Scientist: Which surface does the binder cover? The target is an HTH arsR-type domain-containing protein from Entotheonella, paired with a 94-residue minibinder.

Target sequence: MKPIVDLIETETLPRYSDAFKALGHPARLQIFFFLVTKGAEGGNVSEIKAHVGIPDSTLSHHLETLRHAQLLHSDKQQQWIYYRVNVEMTNDLVRLLTACC

Starting binder: MSELFEALKEVVEKFPEEYRESVLKFLEELSKALEERGIDPDEEKAMMIGAAGIAIFVFTDIESSGDSPEEREKSRKIAEEVVEKLAELLKEEG

Modelled complex:
């Protein structure tokens, strides 16, 4: 059993804290969930923008915040940049949330 | 604060029954830890709602041997409603 206090105080806490803070924004939460529904293929910036409906510069900042928090990966395929959920990180976070009991 | 936590309890009640207690307990312990460390209340609110948002993957993370396509679509719809509610909580002044 891992007490949540130990996880918060370990070297891994900044990583998980950053993830929680990154999703603590209305636009970023919706971007992330949208990309969850896109699965392994992910979505390009145009698809994300169409779904969320925010200015390009703001969207770019949100995507970088999510990527820096390790919630998203980005890939360049030809002329497009695709974002997809970091499934490994997300699964680790879900295990953290559900293993405390 | 306690108003945020009550709103999150209502959101967690939409989760599959087997995950509700675990997620809620995690959120309780996270809140206590953040308050003990003196984390700004606005930052705590963001982190609490972000953690609840990550827990939504319990719905949408399809077990390799689990739900039918129809059941997964129902779970996705519920998760979408939860995401909308969490986004609303983030826009509220508090």
């Amino acid at each position: 059993m891992k007490p949540i206090v130990d996880l918060i105080e370990t070297e891994t806490l900044p990583r998980y804290s950053d993830a929680f803070k990154a999703l603590g924004h209305p636009a970023r939460l919706q971007i992330f969930f949208f990309l969850v529904t896109k699965g392994a293929e992910g979505g390009n910036v145009s698809e994300i923008k169409a779904h969320v409906g925010i200015p390009d510069s703001t969207l770019s900042h949100h995507l970088e915040t999510l990527r820096h928090a390790q919630l998203l990966h980005s890939d360049k395929q030809q002329q497009w940049i695709y974002y997809r959920v970091n499934v490994e990180m997300t699964n680790d976070l879900v295990r953290l949330l559900t293993a405390c009991c | 604060m306690s108003e945020l936590f009550e709103a999150l309890k209502e959101v967690v009640e939409k989760f599959p029954e087997e995950y509700r207690e675990s997620v809620l307990k995690f959120l309780e312990e996270l809140s206590k830890a953040l308050e003990e460390r003196g984390i700004d209340p606005d930052e705590e609110k963001a982190m609490m709602i972000g953690a609840a948002g990550i827990a939504i993957f319990v719905f949408t993370d399809i077990e390799s041997s689990g739900d039918s396509p129809e059941e997964r679509e129902k779970s996705r719809k519920i998760a979408e409603e939860v995401v909308e509610k969490l986004a609303e909580l983030l826009k509220e002044e508090g």

Colleague: A largely helical, hydrophobic face. Binder helix 2 lies against target Ile4, Ile8 and the C-terminal end. Helix 3 covers target Phe20, Leu23, Val36 and Leu97, while helix 4 runs along target Pro26, Leu29 and Phe33. Every structure and binding outcome here is computed, not measured. The starting binder is our reference until a design outperforms it.

Scientist: What happens with E43N, T60F, E80P and K91R?

Colleague: Predicted binding is greatly reduced, with no reliable pose. In the reference, binder Glu43 forms a salt bridge with target Lys21, while binder Thr60, Glu80 and Lys91 lie by target Val36, Phe33 and Pro26, respectively. Losing that charge or breaking helix 4 with proline could each hurt.

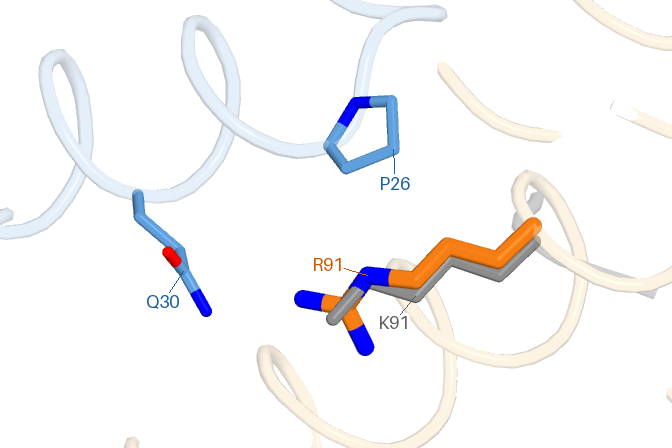
K91R near target Pro26 and Gln30, with the old side chain gray, the new one orange and target residues blue. Only one of the repeated predictions is pictured each time, with dashes for its possible hydrogen bonds; the text counts only contacts that most of the models share.

Scientist: And G50E with L90M?

Colleague: The calculation strongly disfavors it. Binder Gly50, in helix 3, grazes target Phe20, Leu23 and Gly24, and binder Leu90 rests on target Gly24 through Pro26. The new contacts are uncertain, but glutamate may force a charge into a tight, nonpolar space.

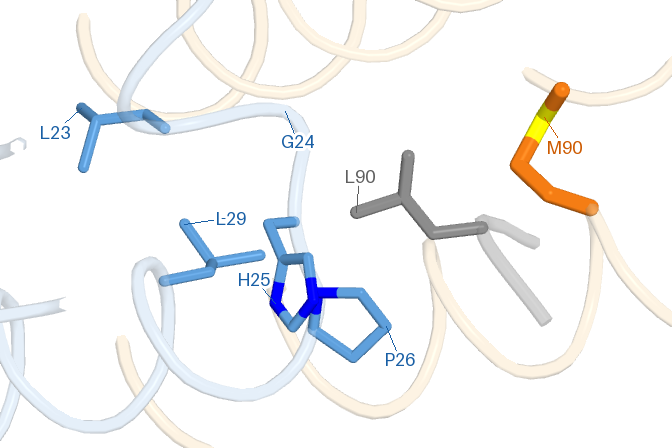
L90M overlaid on the reference pose, beside target Gly24, His25 and Pro26.

Scientist: What about G50F and A51F?

Colleague: That design badly underperforms in silico and cannot be placed reliably. Binder Gly50 and Ala51 both face target Phe20. Phenylalanine suits a greasy surface, but the added rings probably hold the helices apart.

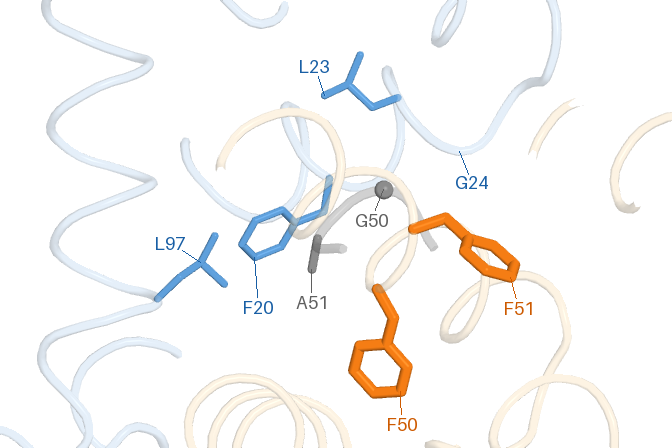
G50F and A51F overlaid on the reference pose, with target Phe20, Leu23 and Leu97.

Scientist: How do I56Y, F57D, E80V and L86M fare?

Colleague: Predicted binding falls sharply. Binder Phe57 normally fits against target Phe32, Val36, Thr90 and Val94, and the other mutated residues lie by target Leu29 or Phe33. No dependable pose emerges, though burying aspartate where a ring sat is a plausible cost.

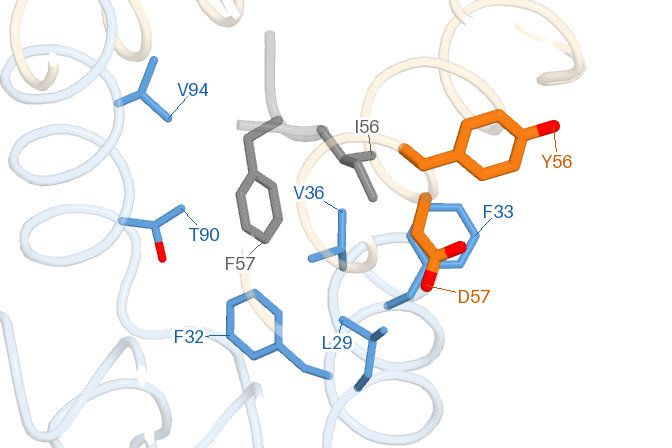
F57D and I56Y overlaid on the reference pose, near target Phe32, Phe33 and Val36.

Scientist: Take A33S, R37K, E43D and V83A.

Colleague: They are heavily disfavored by the calculation, leaving the pose unresolved. Binder Ala33 and Arg37 contact target Ile8, with the arginine hydrogen-bonding to its backbone. Binder Glu43 reaches target Lys21, and binder Val83 covers target Leu29 and Phe33. Shorter side chains may fall short of these partners even when the charge is conserved.

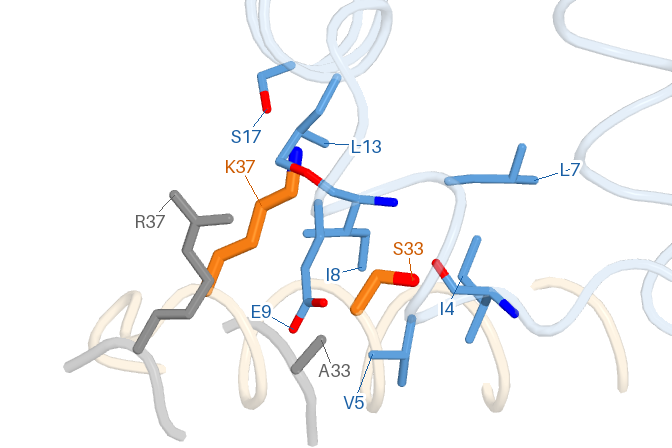
R37K and A33S overlaid on the reference pose, around target Ile8.

Scientist: Then L30I with F57H?

Colleague: Modelled binding is much reduced, without a convincing pose. Binder Leu30 leans on target Phe20, and isoleucine branches differently. Histidine keeps a ring at binder position 57, but perhaps one too small and polar for target Val36 and Val94.

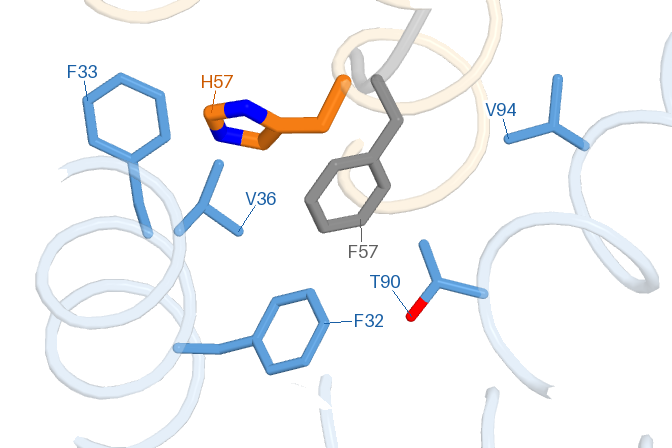
F57H overlaid on the reference pose, among target Phe32, Val36 and Val94.

Scientist: What do V23I and F57Y do?

Colleague: Predicted binding is improved, and this becomes the reference. Binder Ile23 only brushes target Leu97, as valine did. Binder Tyr57 retains target Val36, Thr90 and Val94 but leaves target Phe32. Elsewhere, binder Tyr19, Ile56 and Thr60 settle onto target Thr98, Phe33 and Val36, respectively. The gain may reflect that broader seating, and neither mutation can take sole credit.

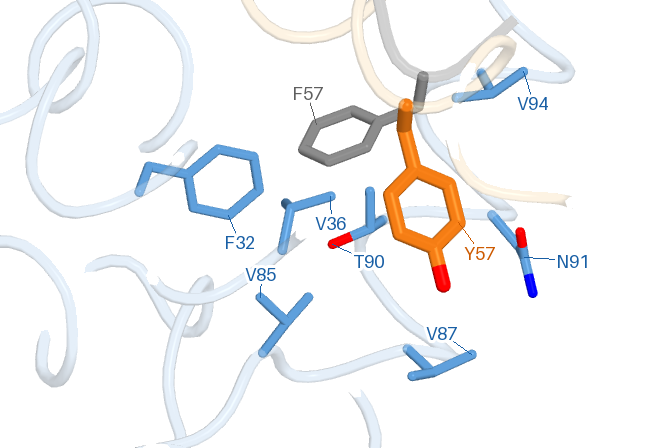
F57Y with target Phe32, Val36, Thr90 and Val94.

Scientist: From there, A87E and L90V?

Colleague: The pair underperforms severely in silico. Binder Ala87 and Leu90 both meet target Pro26 in the reference. The replacements have no trustworthy placement, but glutamate would bring charge to a nonpolar ring, and valine may not reach the adjoining loop.

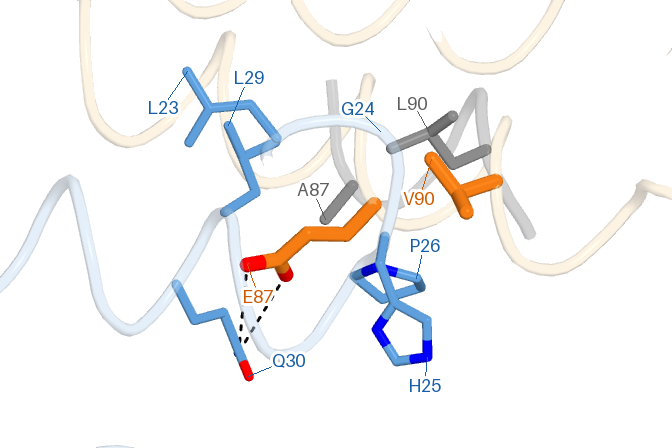
L90V and A87E near target Gly24, His25 and Pro26.

Scientist: How about L30M and Y57L?

Colleague: Expected binding drops steeply, and the pose is uncertain. Both replacements are hydrophobic, so shape may be the issue. Leucine lacks the flat ring that meets target Val36 and Val94, while methionine offers target Phe20 a more flexible partner.

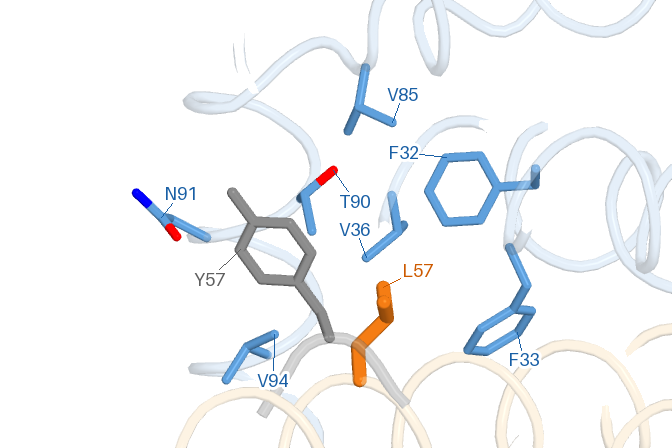
Y57L beside target Val36, Thr90 and Val94.

Scientist: And F26Y with R37P?

Colleague: The calculation strongly disfavors them and finds no clear arrangement. Binder Phe26 nestles among target Ile4, Phe20, Leu96, Leu97 and Cys100, where a hydroxyl may be hard to bury. Binder Arg37 now only skims target Ile8 and Leu13, but proline could distort helix 2.

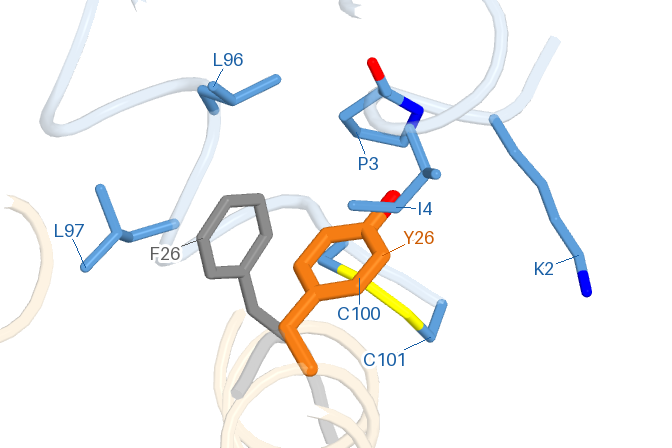
F26Y overlaid on the reference pose, with target Ile4, Leu96, Leu97 and Cys100.

Scientist: What comes of R76M and L90Q?

Colleague: A large reduction in predicted binding, with no settled pose. Binder Arg76 hardly reaches target Phe33, whereas binder Leu90 covers target Gly24 through Pro26. A polar amide in place of that leucine seems the likelier cause.

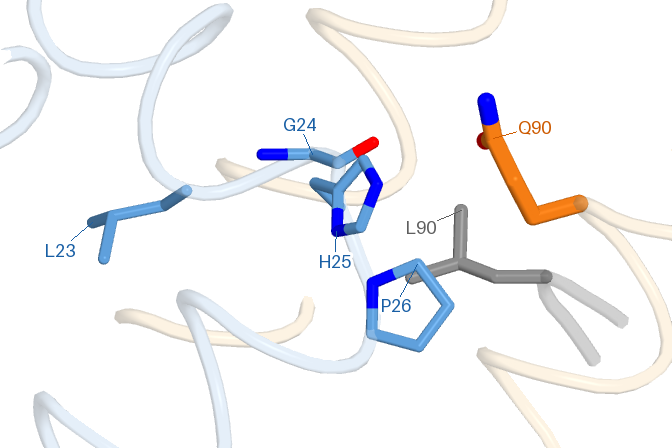
L90Q near target Gly24, His25 and Pro26.

Scientist: Consider F26M and A79V.

Colleague: This design falls far below the reference in silico, and its contacts are unclear. Methionine removes the ring between target Ile4 and Leu97. Valine adds bulk where binder Ala79 already meets target Phe33. Either could spoil the fit.

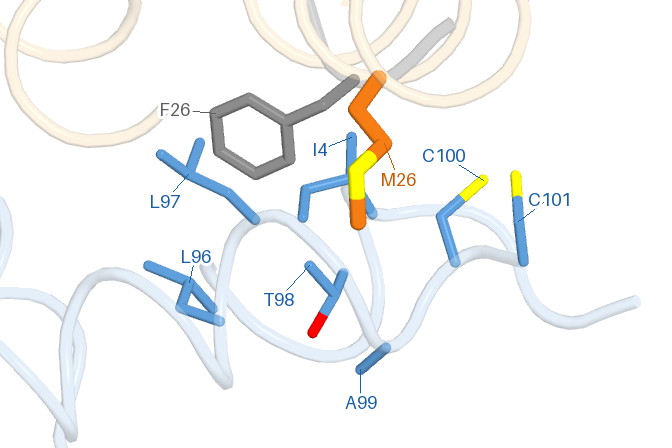
F26M among target Ile4, Leu96 and Leu97.

Scientist: What about S22M, L30I, G50S and E80L?

Colleague: Computed binding is greatly reduced, with no firm placement. Methionine cannot keep the side-chain hydrogen bonding of binder Ser22, which bonds to the backbone of target Thr98. Binder Leu30 and Glu80 normally touch target Phe20 and Phe33, and even serine may crowd binder position 50. These effects cannot be separated.

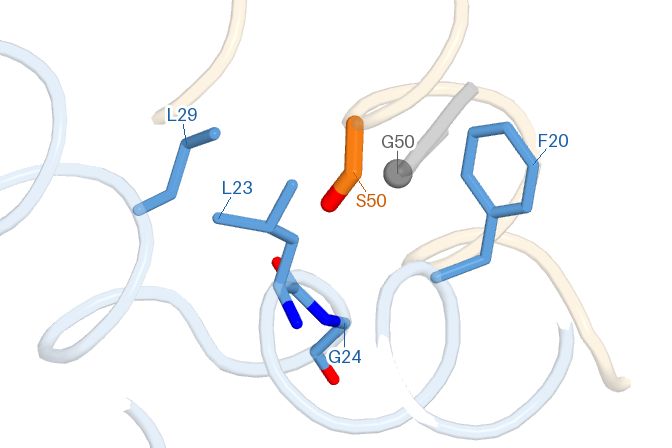
G50S facing target Phe20, Leu23 and Gly24.

Scientist: And K25Y with L30F?

Colleague: The design outperforms the reference in silico, so both mutations carry forward. Binder position 25 shifts from target Cys101 to Cys100, and binder Phe30 stays on target Phe20, possibly benefiting from ring-to-ring packing. Binder Glu21 and Ser22 gain target Cys101 and Cys100, while binder Phe26 loses target Cys100 and binder Met47 loses target Phe20.

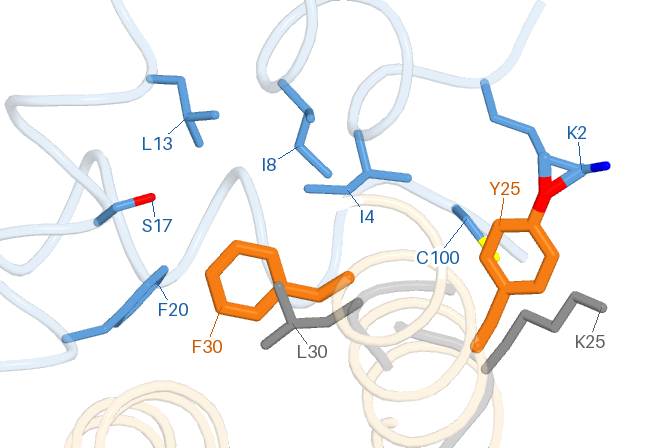
K25Y and L30F with target Ile4, Phe20 and Cys100.

Scientist: How do E29M, I54V, K74R and A87I compare?

Colleague: They are favored by the calculation and join the reference. Binder Ile87 keeps alanine's contact with target Pro26 and adds target Gln30, while binder Leu86 regains target Leu29. Binder Met29 replaces a charge beside target Ile4. Binder Val54 gives up target Phe32 but holds target Phe20, Leu23, Leu93 and Leu97. Binder position 74 has no stable target contact either way. Extra nonpolar packing may explain the combined gain.

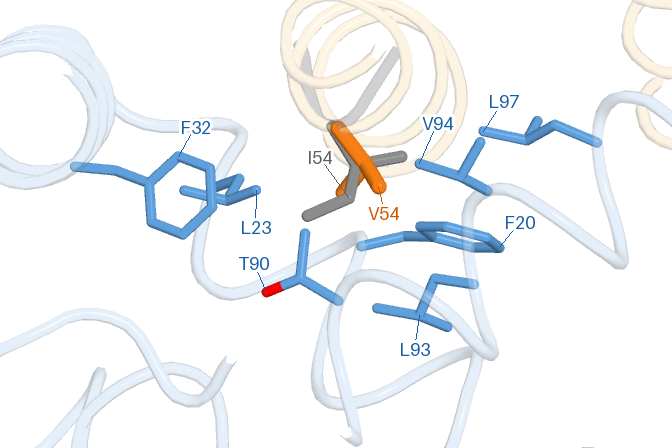
I54V among target Phe20, Leu23, Phe32, Leu93 and Leu97.

Scientist: What happens with A46I, M47V, L90F and K91R?

Colleague: Predicted binding is sharply reduced, and no pose is dependable. Binder Ala46 and Leu90 both contact target Gly24, while binder Met47 and Lys91 meet target Lys21 and Pro26. Larger side chains may collide with the backbone of that target loop.

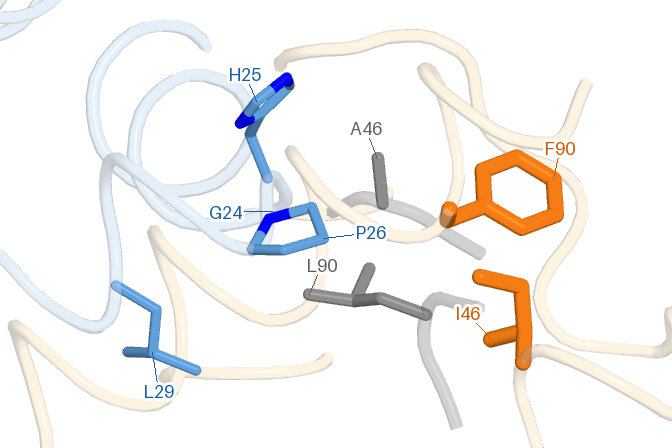
L90F and A46I overlaid on the reference pose, by target Gly24, His25 and Pro26.

Scientist: And A46S with M47K?

Colleague: It underperforms by a wide margin in silico, with its placement in doubt. Serine adds polarity against target Gly24, and a lysine replacing binder Met47 could repel target Lys21.

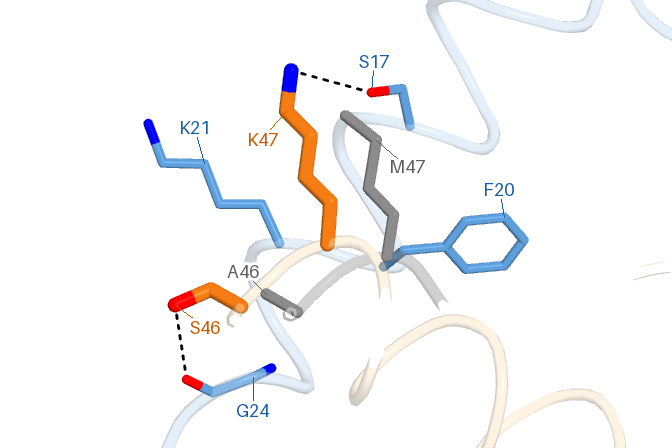
M47K and A46S near target Phe20, Lys21 and Gly24.

Scientist: Which design comes out best overall?

Colleague: The one carrying V23I, K25Y, E29M, L30F, I54V, F57Y, K74R and A87I. Its predicted binding is greatly improved over the start, and its interface is modelled with confidence.

Final binder: MSELFEALKEVVEKFPEEYRESILYFLEMFSKALEERGIDPDEEKAMMIGAAGVAIYVFTDIESSGDSPEERERSRKIAEEVVEKLIELLKEEG

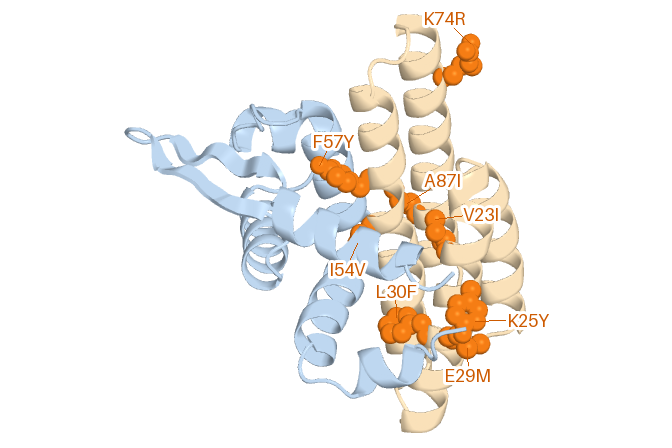
The final complex, with the target pale blue, the binder pale orange and side chains that differ from the start as orange spheres.

Scientist: So what does this target want from a binder?

Colleague: The predictions favor closely fitted hydrophobic packing, though the mutations come in groups, so individual preferences are inferred. On binder helix 2, that means Phe26 and Phe30 against target Phe20, with methionine at 29 by target Ile4 and tyrosine at 25 by target Cys100. On helix 3, it means an aliphatic residue at 54 facing target Leu23 and Leu97, a large aromatic such as tyrosine at 57 against target Val36 and Val94, and glutamate at 43 for target Lys21. On helix 4, binder Ile87 and Leu90 cover target Pro26.

The predictions also favor keeping binder Ala46, Gly50 and Ala51 small, where the chains come close. They disfavor designs that add bulk there, put charge into nonpolar patches, remove the ring at binder position 26 or 57, replace binder Leu90, or introduce proline into the interface helices.